# Designing a minibinder against a Legionellales 8-oxo-dGTP diphosphatase

A phenylalanine on a β-strand of the target is the landmark of this site, met by both a helix and a strand of the binder. The target is an 8-oxo-dGTP diphosphatase from Legionellales, possibly one domain of it, and the binder has 84 residues.

Target sequence: MDVAVGVIINAQQQVLITQRPPNVDCGGQWEFPGGKIEPGERPTQALTRELKEELGIESIDASFLFTITIHSDTQLLKLHVYLVNSYKGQPTCCEQQEDLRWVAITHLKKYDFPKANHKILQYLAGQF

Starting binder: MSVLQKLAIAFIVLIFLIRRLFRNTKDPDHKFLKREILKKARKELRKTQRMLRAGVEPKKSVRQFFVFRSGGTRVEIDIEVKPN

Computed backbone of the complex, before any changes:
């Protein structure tokens, strides 16, 4: 399976991430915008389509960054990751996403650890 | 964007991807693989960030290839970053 992924960085060195709705598979998790590359699509075509569907942005200009391939006994997954250099419009939740956020790259590690980690951080900060 | 900046982003993307792919697994081999892959990805991210702070700027492609095993399960991860 091939997937196109968009990295959207603003002038403040923040990356756009979106949160899945709570009642779907992987609900409440944060992810980079993107989606499956359909048969006959180039990765940039899939990216443009997915960014319009998910965020409502258009006129995408993107540069290739890297690939990530995961090969296991049960699946082969290839991510084609692009830097979005420019777009028109304001990113909004257009596909039932719970939220979207601009997050400094250095803070993205906090989004690996959803609700349970907030409770741990509260305990460590002396909330008790 | 430099090769090391791209590589740092690649490890961040990998962390998000592994948490999604191994979400809610009950298989002990998959739980172990999730832990080991995330541990490696976080370690490599810190290493890459240290190289960035030190002013290291490679001008050629970087490929990172990892193999993880638990029981009969094998996972290969290949990250390829090219210069502009």
């Amino acid at each position: 399976m091939d997937v196109a992924v968009g990295v959207i960085i603003n002038a403040q060195q923040q990356v756009l991430i979106t949160q899945r709705p709570p009642n779907v598979d992987c609900g409440g998790q944060w992810e980079f915008p993107g989606g499956k590359i359909e048969p006959g699509e180039r990765p940039t075509q899939a990216l443009t389509r997915e960014l319009k569907e998910e965020l409502g942005i258009e006129s995408i200009d993107a540069s290739f960054l890297f690939t990530i391939t995961i090969h296991s006994d049960t699946q082969l997954l290839k991510l084609h990751v692009y830097l979005v250099n420019s777009y028109k419009g304001q990113p909004t939740c257009c596909e039932q996403q719970e939220d979207l956020r601009w997050v400094a790259i250095t803070h993205l590690k906090k989004y690996d650890f959803p609700k349970a980690n907030h409770k741990i951080l509260q305990y460590l900060a002396g909330q008790f | 964007m430099s090769v090391l900046q791209k590589l740092a982003i690649a490890f961040i993307v990998l962390i998000f991807l592994i948490r999604r792919l191994f979400r809610n697994t009950k298989d002990p081999d998959h739980k172990f693989l999730k832990r080991e892959i995330l541990k490696k990805a976080r370690k490599e991210l810190r290493k890459t960030q240290r190289m960035l702070r030190a002013g290291v700027e490679p001008k050629k492609s970087v490929r990172q290839f990892f193999v993880f095993r638990s029981g009969g399960t094998r996972v290969e991860i290949d990250i390829e970053v090219k210069p502009n």

All structures and outcomes here come from calculation, and none has been measured in the laboratory.

That phenylalanine is the target's Phe66, touched at the start by binder Ile9, Ala10, Val13 and Val81. The binder's first helix also covers target Phe32, Ile68, Ile70 and Leu79, while its second strand pairs with the target's backbone at Thr67, Thr69 and His71. Each round is compared with the working design, the best so far.

## Round 1: R42E/E80L

Predicted binding is essentially unchanged by R42E/E80L, and the pair is set aside. In the binder's second helix, Arg42 forms a salt bridge with target Asp112 and touches Phe113; glutamate does neither. On the strand, Leu80 keeps the backbone hydrogen bond to target Thr67. Binder Arg19 gains a salt bridge to Asp112, which may offset the lost one.

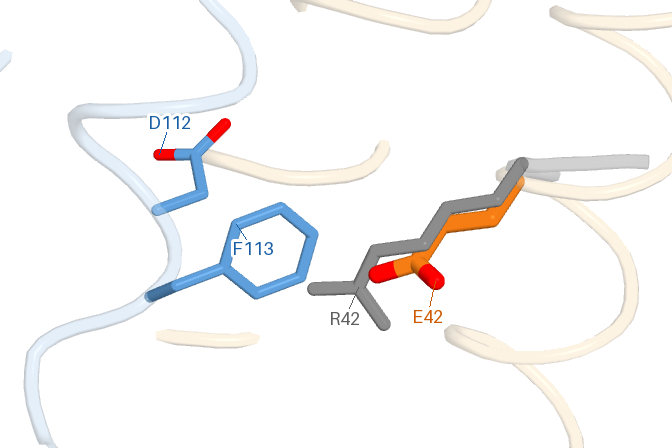
R42E beside target Asp112 and Phe113, with the old side chain gray, the new one orange and target residues blue. These views use one predicted model apiece and draw its polar contacts as dashes; some don't hold up in repeat predictions, and the text doesn't count them.

## Round 2: R23L/E76L

R23L/E76L is predicted to bind about as well as the starting design, which stays. In the loop after the binder's first helix, leucine gives up Arg23's salt bridge to target Asp25 but still lies against Cys26 and Gln29. Strand residue 76 bonds to target His71 through its backbone, which leucine does just as glutamate did.

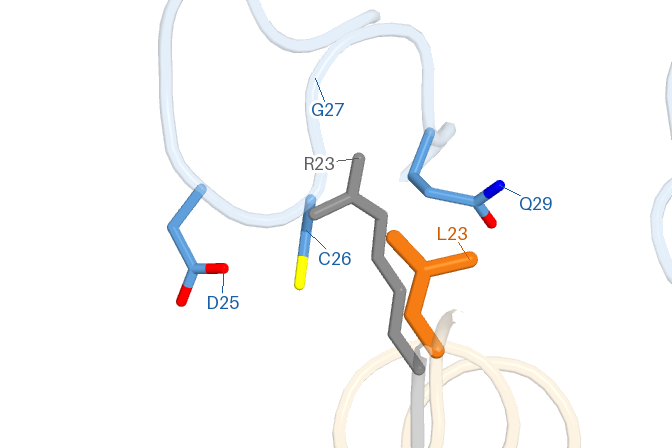
R23L with target Asp25, Cys26 and Gln29.

## Round 3: R20K

R20K makes no appreciable difference to predicted binding and is not kept. Binder Arg20, late in the first helix, forms a salt bridge with target Glu31 while sitting near the like charge of the target's own Arg20. Lysine preserves both the attraction and the repulsion, losing only a contact with target Cys26.

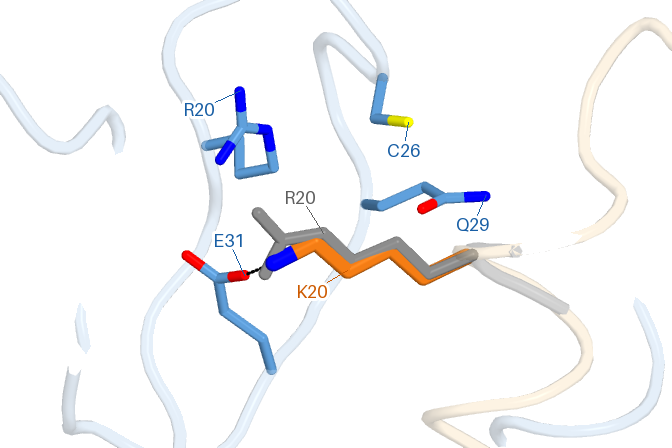
R20K with target Arg20, Cys26 and Glu31.

## Round 4: R20K/E80L

Predicted binding is stronger with R20K/E80L, which becomes the working design. Binder Lys20 behaves as before, Leu80 retains the backbone bond to target Thr67, and binder Arg19 again bridges to target Asp112, now with Arg42 still present. Since R20K alone is neutral, the comparison points to Leu80 or to the combination, though E80L is never tested by itself.

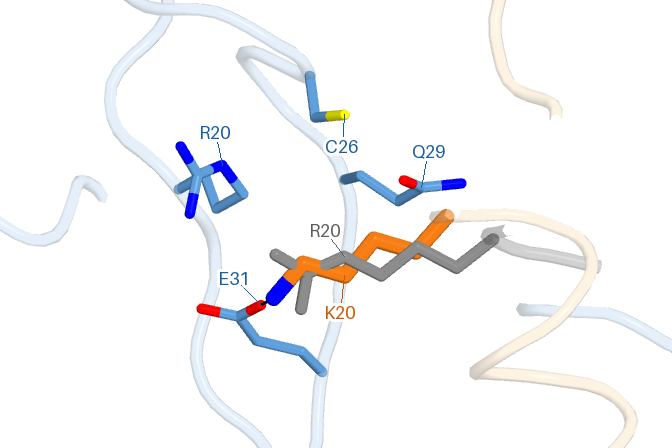
R20K near target Arg20, Gln29 and Glu31.

## Round 5: L45I

L45I brings a predicted gain and is carried forward. Neither leucine nor isoleucine at this position in the binder's second helix makes lasting contact with the target. The new contact is elsewhere, between binder Lys82 and target Phe64, so the effect is probably indirect, perhaps through the binder's internal packing.

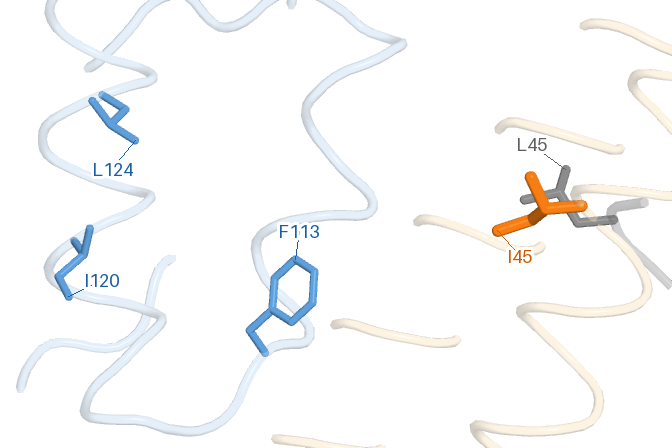
L45I with target Phe113, Ile120 and Leu124.

## Round 6: Q49R

By the model, Q49R is less likely to bind, and it is dropped. Gln49, in the binder's second helix, only grazes target Lys109, and arginine only grazes Thr106. A positive charge near that lysine may be unwelcome, but such faint contacts settle little. A new contact between binder Phe16 and target Glu31 does not rescue the design.

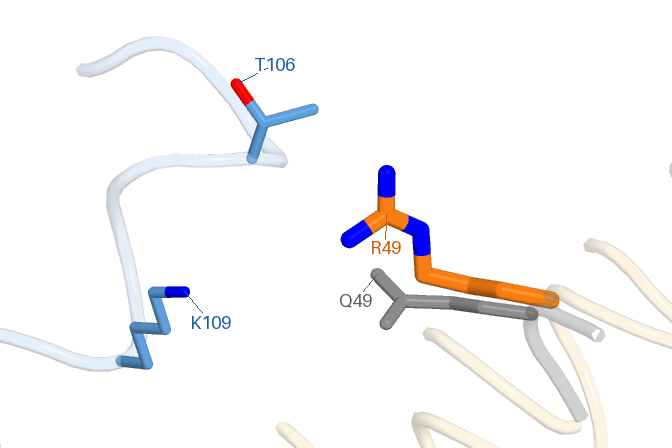
Q49R with target Thr106 and Lys109.

## Round 7: L80F

L80F is predicted to bind worse, so leucine stays. Both residues make the same backbone hydrogen bond from the binder's strand to target Thr67. The aromatic ring adds bulk without finding a partner, and the contacts do not explain the loss.

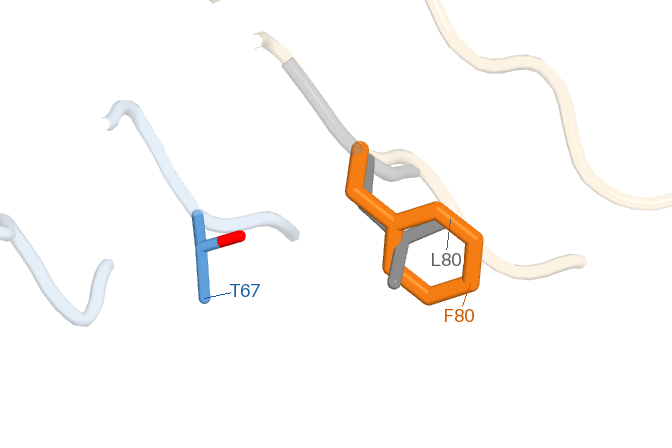
L80F opposite target Thr67.

## Round 8: N24Y

With N24Y, predicted binding is weaker, and the mutation is discarded. Binder Asn24 is a loop residue with no persistent hold on the target. Tyrosine rests against target Cys26 and hydrogen-bonds to its backbone, while binder Arg19 gains a backbone hydrogen bond involving target Gln29. Added contacts evidently need not help; asparagine may better suit the shape of this loop.

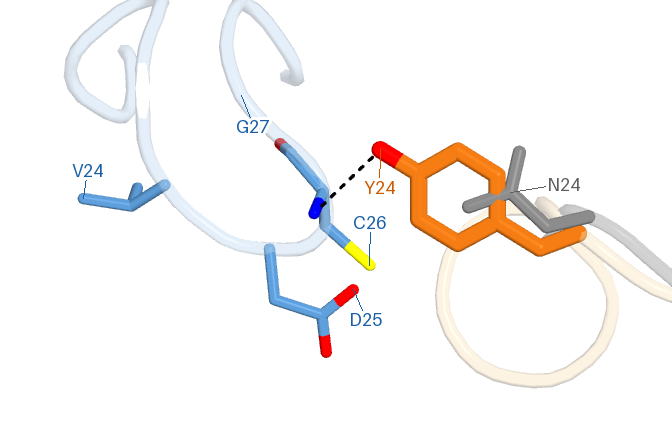
N24Y beside target Val24, Asp25 and Cys26.

## Round 9: F16I

F16I leaves predicted binding about level and is not adopted. Phe16, in the binder's first helix, lies against target Trp30 and Phe32; isoleucine keeps Phe32 and trades Trp30 for Phe113. The binder shifts, its Ile9 leaving target Phe66 for the target's Ile9. This aromatic patch seems able to accept a smaller hydrophobic residue if the helix resettles.

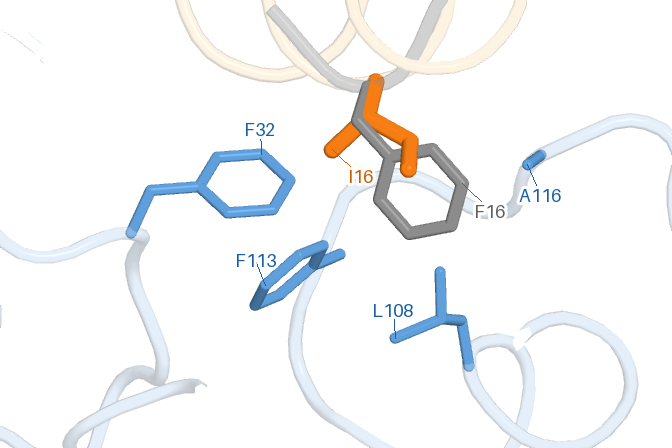
F16I with target Phe32, Leu108 and Phe113, the old binder overlaid on the new pose.

## Round 10: L21A

L21A causes a large predicted loss and is rejected. Leu21, near the end of the binder's first helix, rests on target Leu77, which alanine is too short to reach. With no other mutation involved, this suggests that the helix needs a substantial hydrophobic side chain here to hold it against the target's sheet.

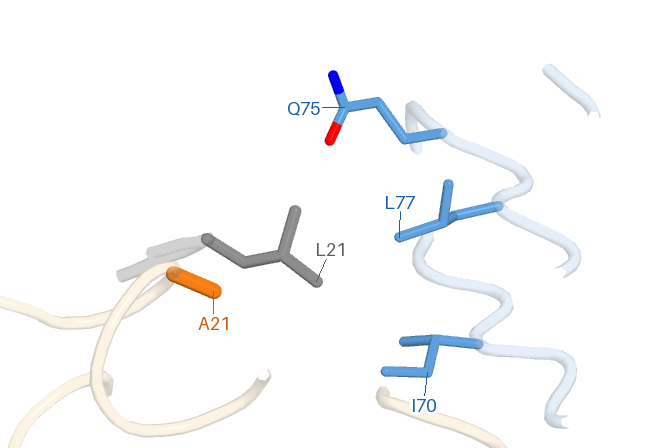
L21A with target Ile70, Gln75 and Leu77.

## Round 11: F11L

F11L is predicted to bind better and joins the working design. Position 11 of the binder's first helix has no lasting target contact with either side chain, yet the binder moves. Its Ile9 goes from target Phe66 to target Ile9, its Ala10 takes over from Lys6 against target Leu65, and its Ile12 goes from target Leu108 to Ile105.

The strand pairing also slides by two residues, so binder Arg74 now bonds to target His71 and binder Glu76 to Thr69. The smaller side chain plausibly acts within the binder, letting it seat differently.

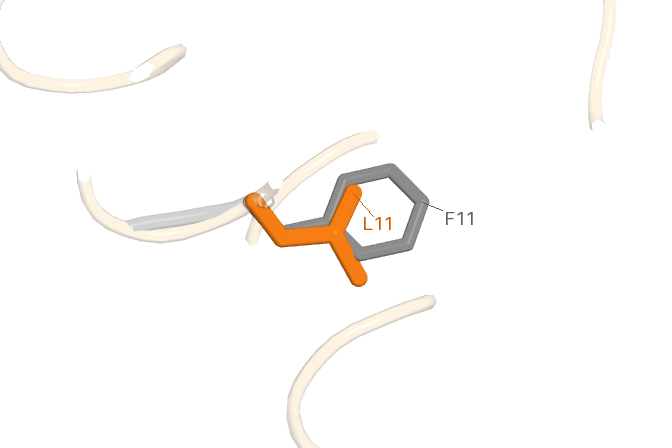
F11L, the old binder overlaid on the new pose, with no target residue close enough to draw.

## Round 12: R23W

Predicted binding weakens with R23W, which is not retained. Binder Arg23 now touches target Pro114, whereas tryptophan lies against Asp25, Cys26 and Gln29. The first helix returns to its earlier contacts with target Phe66 and Leu108. The large ring may be drawing the binder out of its new position.

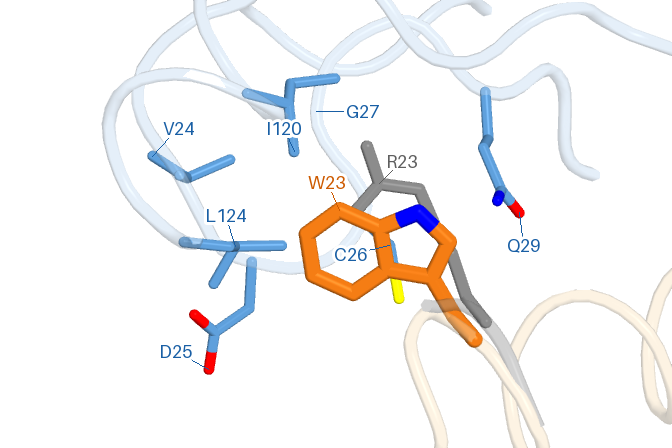
R23W with target Asp25, Cys26 and Gln29, the old binder overlaid on the new pose.

## Round 13: L17A/E76R

L17A/E76R is less likely to bind, by the model, and the working design stands. Leu17 of the binder's first helix fits among target Phe66, Ile68 and Leu79, while alanine merely brushes Ile70 and Leu79. The binder takes a different pose, its Arg76 pairing with target His71 instead of Thr69 and adding further hydrogen bonding and packing there. Lost hydrophobic contact is a plausible cause, but the two mutations cannot be separated.

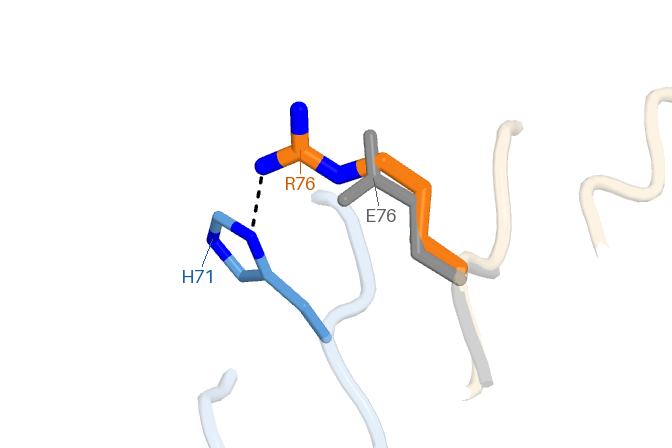
E76R beside target His71, the old binder overlaid on the new pose.

## Round 14: I9L/R74Y

Predicted binding is far weaker for I9L/R74Y, and neither mutation is kept. In the binder's first helix, Leu9 meets target Phe66 in place of target Ile9 and Ile105. On the strand, Tyr74 loses the backbone pairing with target His71, instead bonding to the backbone of Ser72 and touching Asp73. The binder shifts, and its Val13 loses target Val7. Either mutation, or both, could be responsible.

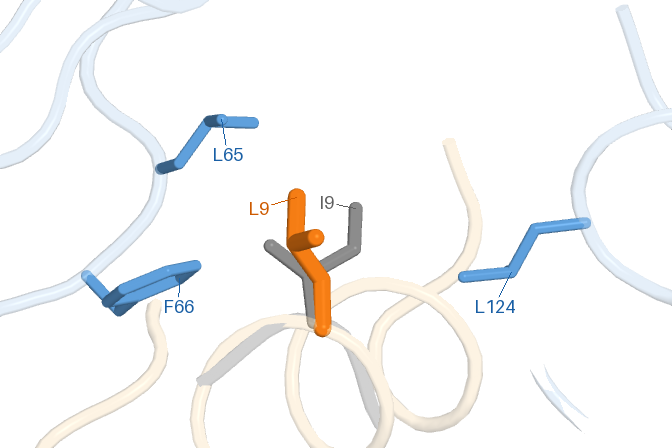
I9L with target Leu65, Phe66 and Leu124, the old binder overlaid on the new pose.

## Round 15: K20Y

K20Y gives a predicted loss, so lysine remains. In the current pose, binder Lys20 hydrogen-bonds to target Gln29; tyrosine bonds to Glu31 instead, and binder Leu17 picks up target Phe32. Since arginine and lysine fare alike in round 3, this polar spot may prefer a flexible, positive side chain to a rigid ring.

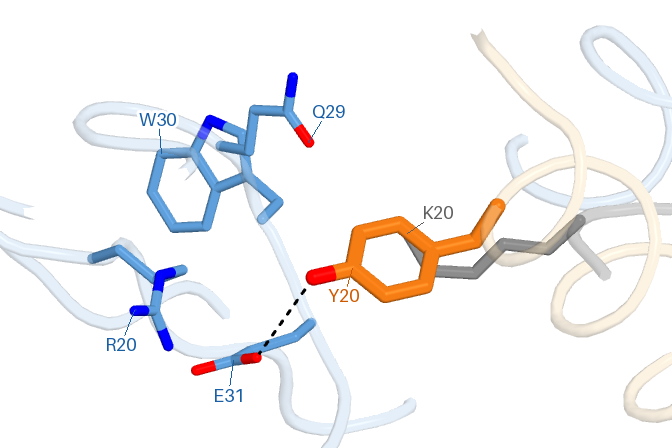
K20Y with target Arg20, Gln29 and Glu31.

## Round 16: L17V

L17V is predicted to bind worse and is left behind. Valine in the binder's helix keeps target Leu79 but loses Phe66 and Ile68, and the binder shifts, giving up its contacts with target Ile9 and Ile105. This single mutation supports the reading of round 13: the hydrophobic patch appears to need leucine's reach.

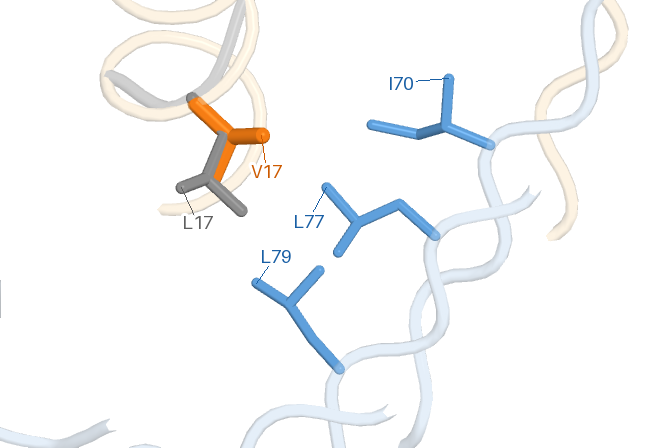
L17V with target Ile70, Leu77 and Leu79, the old binder overlaid on the new pose.

## Round 17: A10K/R74H

A large predicted loss follows A10K/R74H, and the pair is dropped. Binder Ala10 lies against target Leu65 and Phe66; lysine keeps these contacts and adds a hydrogen bond to the Leu65 backbone. Binder His74 keeps the strand pairing with target His71 and also rests against it. Elsewhere the binder gains target Phe32 and Val81 but loses Ile9, Phe64 and Pro114. A long, charged side chain may fit poorly at position 10, although the arginine at 74 is gone in both this round and round 14, and could matter as much.

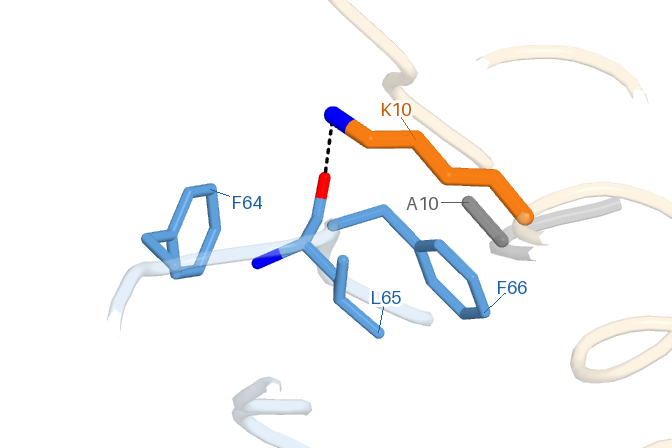
A10K with target Phe64, Leu65 and Phe66.

## Round 18: G72M

G72M has little effect on predicted binding, and the working design is unchanged. Gly72, in a binder loop, skims target His71, Ser72 and Asp73. Methionine settles against Asp73, and binder Phe16 gains target Glu31. An acidic loop residue probably offers little to a hydrophobic side chain.

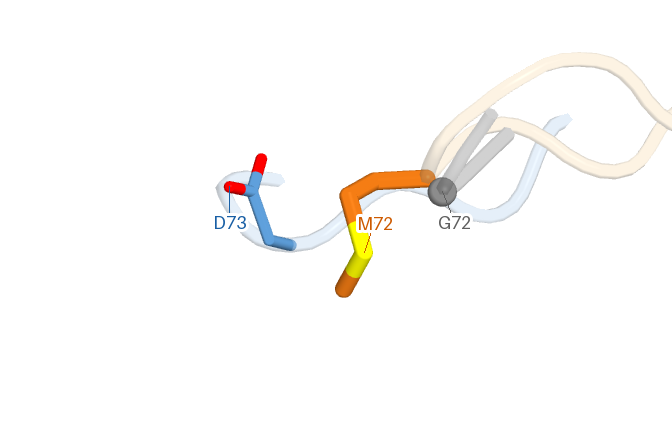
G72M beside target Asp73.

## The final design and what the target wants

The best design is that of round 11, carrying F11L/R20K/L45I/E80L. It is predicted to bind far better than the start, and its modelled interface is confident.

Final binder: MSVLQKLAIALIVLIFLIRKLFRNTKDPDHKFLKREILKKARKEIRKTQRMLRAGVEPKKSVRQFFVFRSGGTRVEIDILVKPN

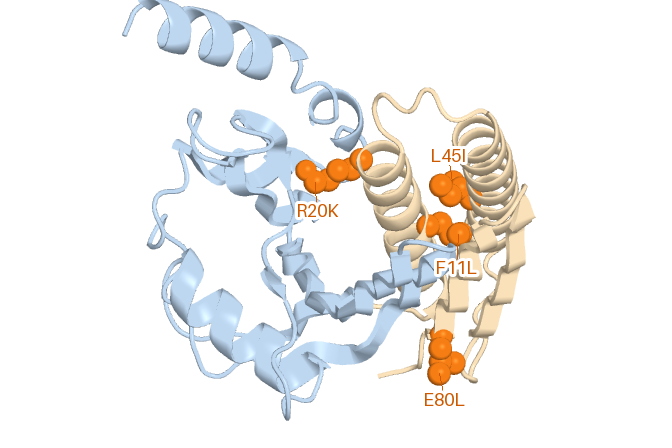
The final complex, with the target pale blue, the binder pale orange and side chains that differ from the start as orange spheres.

The predictions favor a hydrophobic helix face laid across the target's sheet. Binder Ala10, Val13, Leu14 and Leu17 surround target Phe66, Leu21 covers Ile68, and binder Ile9 and Ile12 reach target Ile105. Leucine at 17 and 21 has the most direct support, as shortening either weakens predicted binding, though position 21 is tested only in the earlier pose. There, position 16 accepts phenylalanine or isoleucine against target Phe32.

At the polar rim, the predictions favor a flexible, positive residue at binder position 20, near target Gln29, alongside Arg19's salt bridge to target Asp112. Binder residues 74, 76, 78 and 80 pair through their backbones with target His71, Thr69, Thr67 and Leu65. Keeping Ile9, Ala10 and Arg74 in the binder is prudent, although they are changed only in pairs.

Large aromatic residues at binder positions 20, 23, 24 and 80 are disfavored, as is arginine at 49, even where they add contacts. Leu11 and Ile45 each give a predicted gain with no lasting target contact, so the residues behind the interface deserve attention too.